Side-chain replacements in an antibody Fv against RsfS

The target is the ribosomal silencing factor RsfS from Gammaproteobacteria.

Target sequence: MQTKALLKIIQDVLDERKGLNIVTLDVIKKSSFTDYMVVVTGTSDRHLHALCDYASEKSKENGIKPLGMEGGLGSGWVLLDLGDIIVHAMTAQARDFYQLEKLWSVGDVKEMQQNVG

Starting Fv, numbered sequentially along each chain: VH: QVQLQQSGPRLVRPSQTLSLTCAISGDSVSNPLVGWSWIRQSPSRGLEWLGRTILGGGWRNDYAVSVKSRITVNPDTSRNQFTLQLNSVTPEDTALYYCARATGGGLPGGFGYLDYWGQGTLVTVSS VL: QSALTQPASVSGSPGQSITISCTGTSSDTVLIKRLNWYQQHPDKAPKVLLYEATKRASGVSSRFSGSKSGNTASLTISGLQAEDQADYHCSSLKHIFTMVFGGGTKLTVL

Predicted structure:
Amino acid sequence: MQTKALLKIIQDVLDERKGLNIVTLDVIKKSSFTDYMVVVTGTSDRHLHALCDYASEKSKENGIKPLGMEGGLGSGWVLLDLGDIIVHAMTAQARDFYQLEKLWSVGDVKEMQQNVG
Amino acid sequence: QVQLQQSGPRLVRPSQTLSLTCAISGDSVSNPLVGWSWIRQSPSRGLEWLGRTILGGGWRNDYAVSVKSRITVNPDTSRNQFTLQLNSVTPEDTALYYCARATGGGLPGGFGYLDYWGQGTLVTVSS
Amino acid sequence: QSALTQPASVSGSPGQSITISCTGTSSDTVLIKRLNWYQQHPDKAPKVLLYEATKRASGVSSRFSGSKSGNTASLTISGLQAEDQADYHCSSLKHIFTMVFGGGTKLTVL
């Protein structure tokens, strides 16, 4: 299936580019916003943007136009909207503060195990 | 129960800055699960989302392209409110301005829909 | 040049059902999946009716229902009542950072 194929490509590029603790949440049954949310930890604001830039370029190369990418310097959190996949690149501090997995655990959200870089 | 109470001047001269305040009760401007937004409405453009502020690893703002060069939205945690500043206004900025809370989408900062709205402030820009 | 197009007006008689459409540009189903509906009476702020195209907000009557097909979302009001006379707005997220509104639809109850 095309979304799951892109998901694998995104997971692979984030790992290749040294993203840490990559977690994928399957939200197909819970939300109409997107099908998957991918959370990855980066070591600096520059690394967060680079992770999202790499993922964005891989999406374009595979025919899926990225819809938007947002995140200010110093925010510790960059979001990439690929439509059926949303990528959250976060510093460890931001990730611990928001605990996104808990926010998404209401209802039938499933965590998909991913390789840790 | 969440309530949003707006305040600010209703007449602003061209080239000046439009400033509005939205006071929050029943929630915190620092609530990381929601976003705090400004919207305006005019006969010619209908409803127009202007921007928002959210707490996401720090304060972070997103603005509509049409106003991005002139707008600032600021949270004020000590007064539990947020403000709109729109610089260099013209008569085309005459509109009914609303503040609103955004929620939904399962993301911090509320990216889904606007569940509580202020009462509205009609701002006229004329000389 | 809104990404969302609504008819300017619709009308119906009490007791009937009416449907208001909101169409995204091209085959952009992401906008429709994330689509919300608001009701606005004169001199009042908008009030959310539906979100994610089909889900009712808390306290909203089951007379209001939503559907989607392709790049079009529809709001259906069944058992039309005089107090349903209002403006109806669709909105969505072009991407999760940017909210857009349709042009609005004025419903007249005859």

Every complex described here is modelled, and every outcome is a prediction rather than a measurement.

Round 1 changes heavy-chain glycine 56 to tyrosine and light-chain arginine 34 to histidine. The variant ranks far worse than the starting design, which remains the incumbent. Light-chain Arg34 forms a salt bridge with target Asp81 and hydrogen bonds to the backbone of target Phe33 and Gly83. A shorter, mostly neutral histidine probably cannot do the same, but the variant has no reliable modelled position, and neither replacement is tested alone.

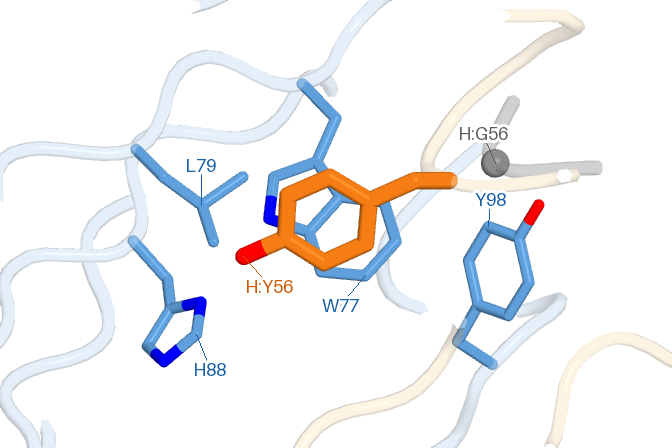
Heavy-chain glycine 56 (gray) to tyrosine (orange), overlaid on the incumbent's pose, with target Trp77 and Tyr98 (blue). These views use one predicted model apiece and draw its polar contacts as dashes; a bond that most other predictions lack is treated as absent in the text.

Round 2, heavy-chain glycine 105 to isoleucine, is predicted to be tolerated, ranking about level. The glycine only grazes target Phe33, and the isoleucine finds no lasting partner. The incumbent stays.

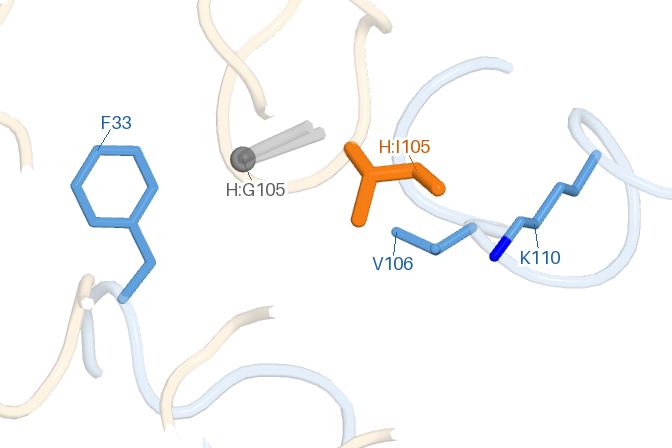
Heavy-chain glycine 105 to isoleucine, with target Phe33, Val106 and Lys110.

Round 3 changes light-chain histidine 95 to serine, in CDR-L3. It is predicted to bind better and becomes the incumbent. Serine keeps the contact with target Leu67 and gives up the one with Asp81, while light-chain Ile96 now rests against target Asp81 and light-chain Phe97 against target Gly68. The smaller residue may let its neighbours settle closer.

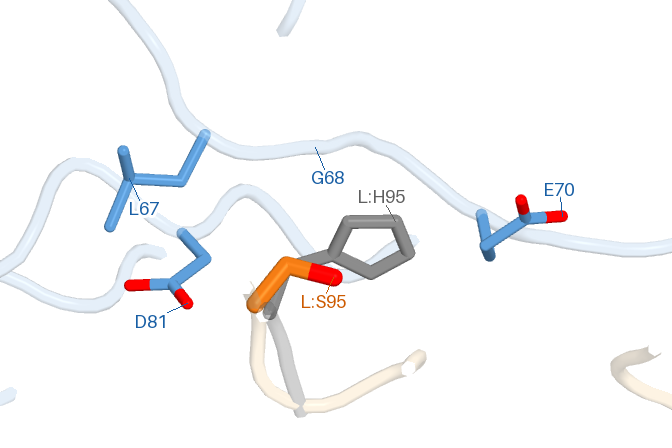
Light-chain histidine 95 to serine, with target Leu67, Gly68 and Asp81.

Round 4 combines heavy-chain glycine 56 to leucine with light-chain isoleucine 96 to leucine. The pair is computed to be favorable, and both are carried forward. In CDR-H2, heavy-chain Leu56 lays a nonpolar side chain against target Trp77, which glycine hardly reaches. Light-chain Leu96 keeps the backbone hydrogen bond to target Asp81 and trades packing on target Phe33 and Leu79 for Ile86. Either replacement could account for the gain.

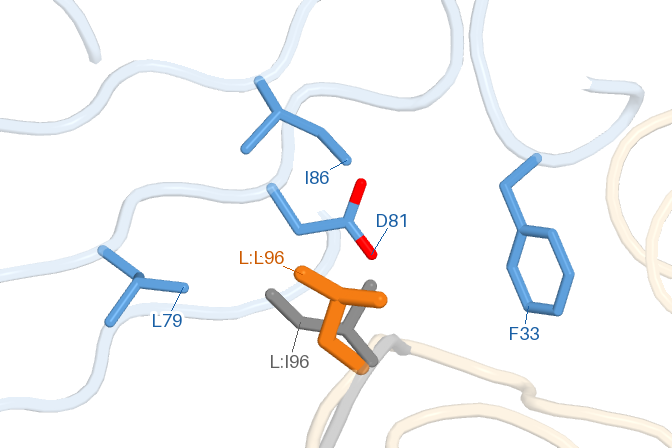
Light-chain isoleucine 96 to leucine, with target Phe33, Leu79, Asp81 and Ile86.

Round 5 changes light-chain serine 95 to phenylalanine and light-chain leucine 96 to arginine. It ranks worse than the incumbent. The phenylalanine still meets target Leu67, but the arginine leaves target Asp81 and Ile86 for a backbone hydrogen bond with Leu67. This suggests that the loop shifts to accommodate one or both larger residues.

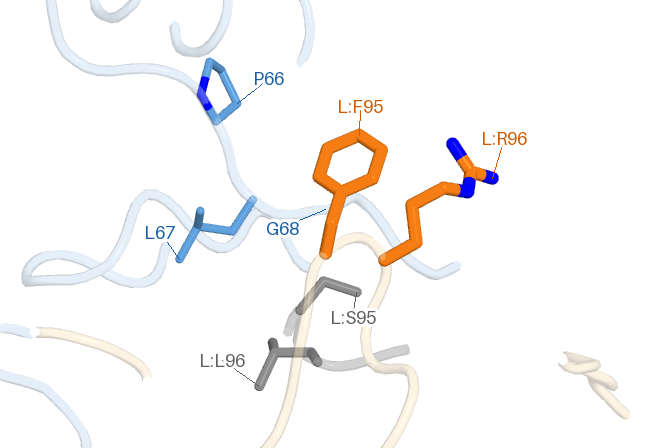
Light-chain serine 95 to phenylalanine and leucine 96 to arginine, overlaid in the variant's pose near target Leu67.

Round 6, heavy-chain glycine 57 to arginine with light-chain lysine 94 to asparagine, is predicted to be very damaging. The glycine's backbone hydrogen bonds to target Tyr98, whereas the lysine merely brushes target Leu67. Crowding by arginine is plausible, but the variant cannot be placed with confidence, so the cause stays open.

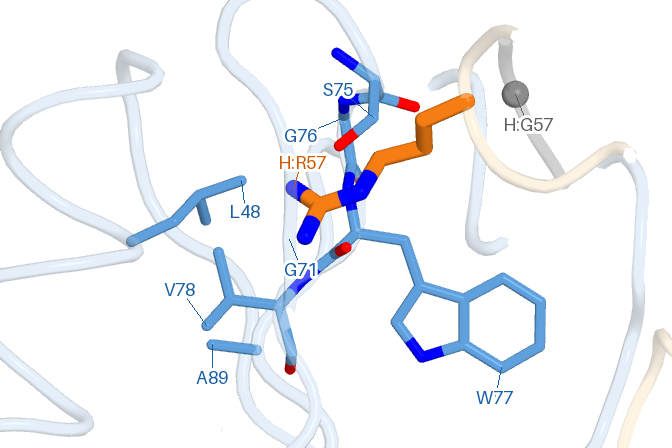
Heavy-chain glycine 57 to arginine, overlaid on the incumbent's pose near target Ser75, Gly76 and Trp77.

Round 7 changes heavy-chain glycine 106 to leucine, in CDR-H3. This is expected to enhance affinity and is kept. The backbone hydrogen bond to target Trp104 survives, and the new side chain reaches target Val27 and Ser31. The likely benefit is extra buried surface at no cost to that bond.

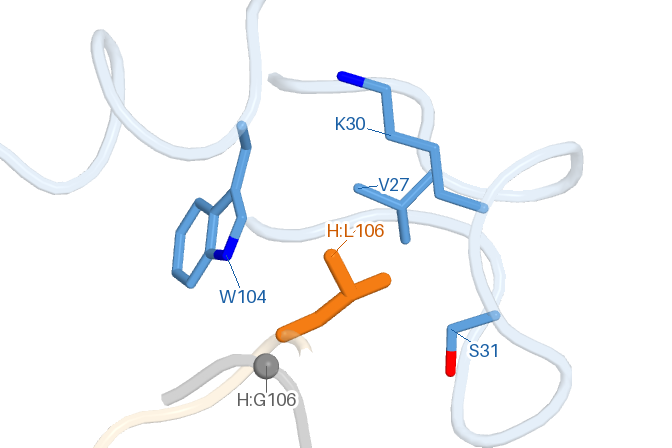
Heavy-chain glycine 106 to leucine, with target Val27, Ser31 and Trp104.

In round 8, light-chain phenylalanine 97 to tyrosine ranks far worse. Phenylalanine lies across target strand residues Gly68, Met69, Glu70 and Leu79, while tyrosine retains only Glu70. A hydroxyl needs room and a hydrogen-bond partner, and this site may offer neither.

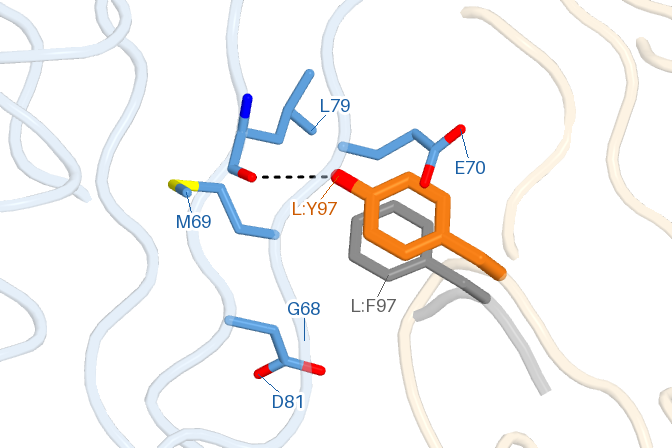
Light-chain phenylalanine 97 to tyrosine, with target Gly68, Met69, Glu70 and Leu79.

Round 9 pairs heavy-chain proline 32 to valine with light-chain serine 95 to tryptophan, and is predicted to bind far worse. Neither proline nor valine engages the target much. Tryptophan still touches target Leu67, but light-chain Leu96 loses target Ile86 and light-chain Phe97 loses target Leu79. The bulky ring may displace its neighbours, though the proline's removal could also matter.

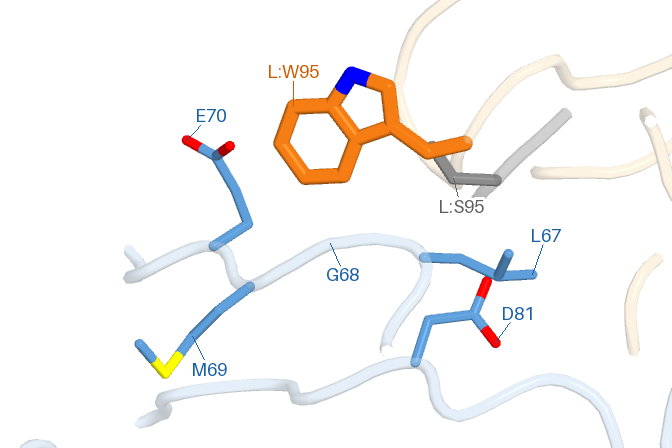
Light-chain serine 95 to tryptophan, with target Leu67, Gly68 and Asp81.

Round 10 changes heavy-chain isoleucine 54 to tyrosine and heavy-chain leucine 107 to isoleucine. The combination is predicted to be advantageous and becomes the incumbent. Heavy-chain position 54 has no stable target contact before or after. Heavy-chain Ile107 keeps target Met37 and His88, releases Trp104, and adds Trp77, Leu79 and Ile86. Branching nearer the backbone may fit this largely hydrophobic sheet surface better, although the round does not separate the two replacements.

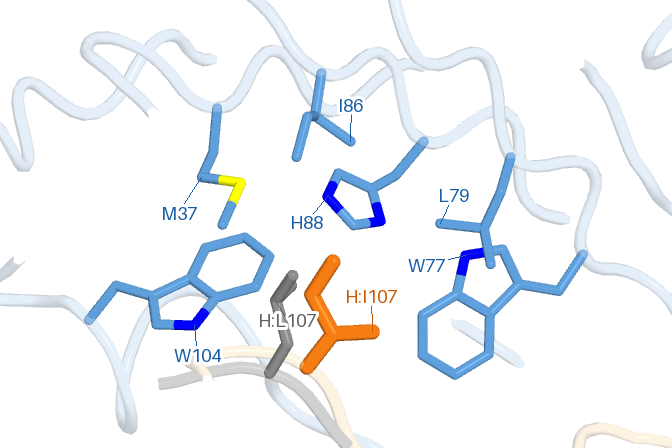
Heavy-chain leucine 107 to isoleucine, with target Met37, Trp77, Leu79 and Ile86.

Round 11, heavy-chain glycine 57 to tyrosine with light-chain arginine 34 to phenylalanine, is computed to be strongly unfavorable. The Fv sits differently, with the tyrosine against target Gln99, Leu103 and Val116 and the backbone bond to target Tyr98 gone. The new phenylalanine still contacts target Phe33 but cannot supply arginine's salt bridge or hydrogen bonds. Either loss could unseat the binder.

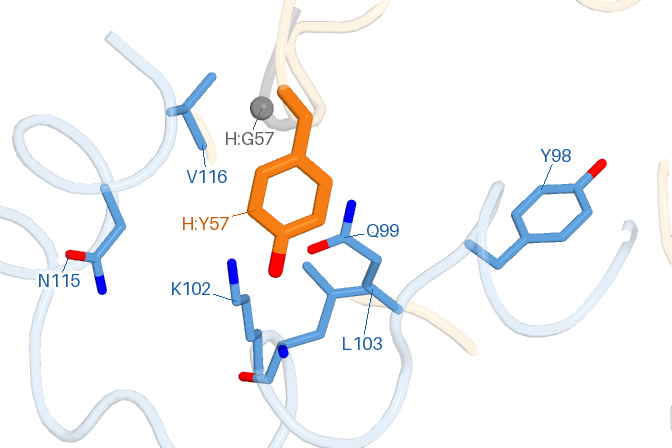
Heavy-chain glycine 57 to tyrosine, overlaid in the variant's pose near target Tyr98, Gln99 and Leu103.

Round 12 changes heavy-chain leucine 56 to tryptophan and ranks far worse. Tryptophan keeps target Trp77 and adds Leu79, but heavy-chain Phe111 loses that same Leu79, and heavy-chain Arg60 loses its hydrogen bond to the target Glu70 backbone. The larger side chain seems to gain contact at its neighbours' expense.

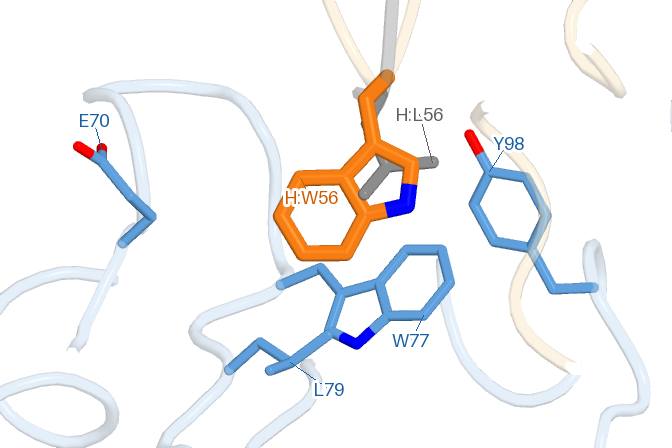
Heavy-chain leucine 56 to tryptophan, with target Glu70, Trp77 and Leu79.

In round 13, light-chain phenylalanine 97 to valine is expected to reduce affinity sharply. Valine reaches target Glu70 but not Gly68, Met69 or Leu79, and heavy-chain Arg60 and Phe111 also lose contacts. It is hydrophobic but apparently too short to span the patch.

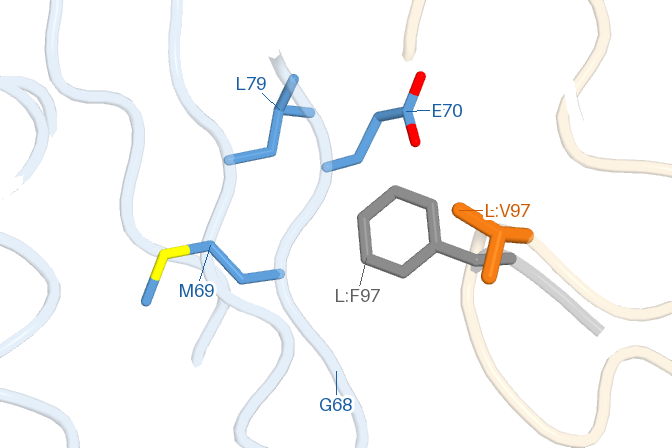
Light-chain phenylalanine 97 to valine, with target Gly68, Met69, Glu70 and Leu79.

Round 14, light-chain phenylalanine 97 to methionine, is predicted to bind worse. Methionine preserves the contacts with target Gly68, Met69 and Glu70 and misses only Leu79. Its penalty is smaller than that of tyrosine or valine, which suggests that coverage of the whole patch matters.

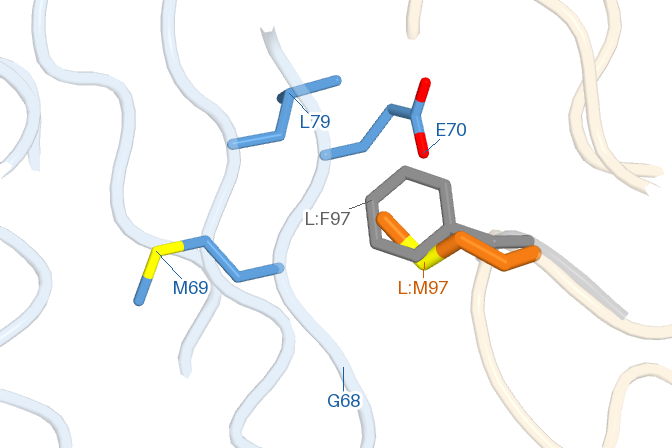
Light-chain phenylalanine 97 to methionine, with target Gly68, Met69, Glu70 and Leu79.

Round 15 changes light-chain lysine 33 to methionine and light-chain serine 95 to valine. Together they rank far worse. In the incumbent, this CDR-L1 lysine lies against target Ser32 and forms a salt bridge with target Asp84, while the serine touches target Leu67. Uncharged methionine cannot form that bridge, but with no dependable model of the complex, the valine's share is unknown.

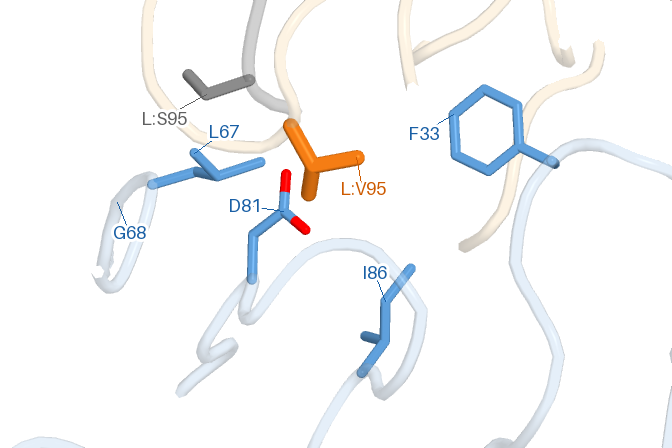
Light-chain serine 95 to valine, overlaid on the incumbent's pose near target Leu67 and Asp81.

Round 16, light-chain lysine 33 to asparagine, is predicted to be severely damaging. The contacts with target Ser32 and Asp84 disappear, and the Fv adopts another pose in which asparagine hydrogen bonds to the target Leu67 backbone. As a lone replacement, it points to lysine's charge and reach as an anchor.

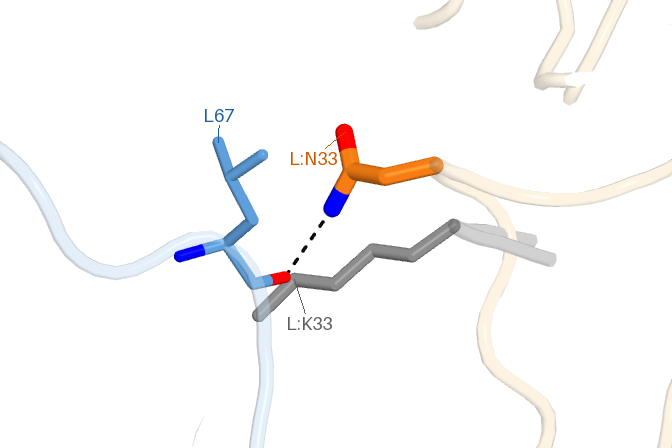
Light-chain lysine 33 to asparagine, overlaid in the variant's pose near target Leu67.

Round 17 changes light-chain lysine 94 to valine and is computed to be about neutral. Both residues only skim target Leu67, and although light-chain Val30 loses its contact there, the ranking hardly moves. The incumbent stays.

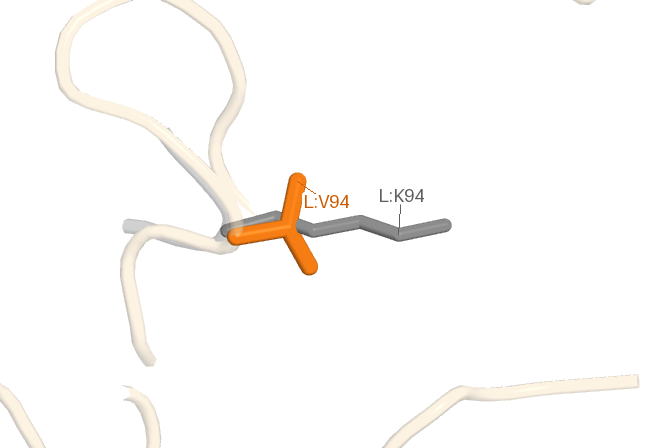
Light-chain lysine 94 to valine, with no target residue close enough to draw.

The best design overall is the one from round 10, which ranks far better than the start and has a confidently predicted interface. Its heavy-chain replacements are isoleucine 54 to tyrosine, glycine 56 to leucine, glycine 106 to leucine and leucine 107 to isoleucine. Its light-chain replacements are histidine 95 to serine and isoleucine 96 to leucine.

Final Fv: VH: QVQLQQSGPRLVRPSQTLSLTCAISGDSVSNPLVGWSWIRQSPSRGLEWLGRTYLLGGWRNDYAVSVKSRITVNPDTSRNQFTLQLNSVTPEDTALYYCARATGGLIPGGFGYLDYWGQGTLVTVSS VL: QSALTQPASVSGSPGQSITISCTGTSSDTVLIKRLNWYQQHPDKAPKVLLYEATKRASGVSSRFSGSKSGNTASLTISGLQAEDQADYHCSSLKSLFTMVFGGGTKLTVL

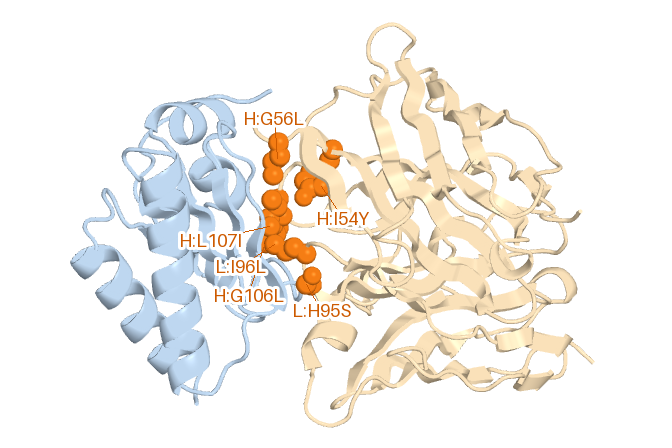
The final complex, with the target pale blue, the binder pale orange and side chains that differ from the start as orange spheres.

Against RsfS, the predictions favor a closely fitted hydrophobic centre. Medium-sized aliphatic side chains suit heavy-chain position 56 against target Trp77, position 106 against target Val27 and Trp104, and position 107 over the target sheet around Met37 and Leu79. Light-chain Leu96 fits beside target Ile86, though of these four aliphatic choices only heavy-chain Leu106 is tested alone. Light-chain position 97 does best with phenylalanine, spanning target Gly68, Met69, Glu70 and Leu79, and light-chain position 95 with a small serine.

Around this centre, the predictions favor long, positive side chains at light-chain positions 33 and 34, facing target Asp84 and Asp81, and glycine at heavy-chain position 57 beside target Tyr98. The evidence for the latter two positions comes only from paired replacements. The changes to avoid are removing those charges, exchanging light-chain Phe97, and putting very bulky residues at heavy-chain position 56 or, less certainly, heavy-chain 57 and light-chain 95.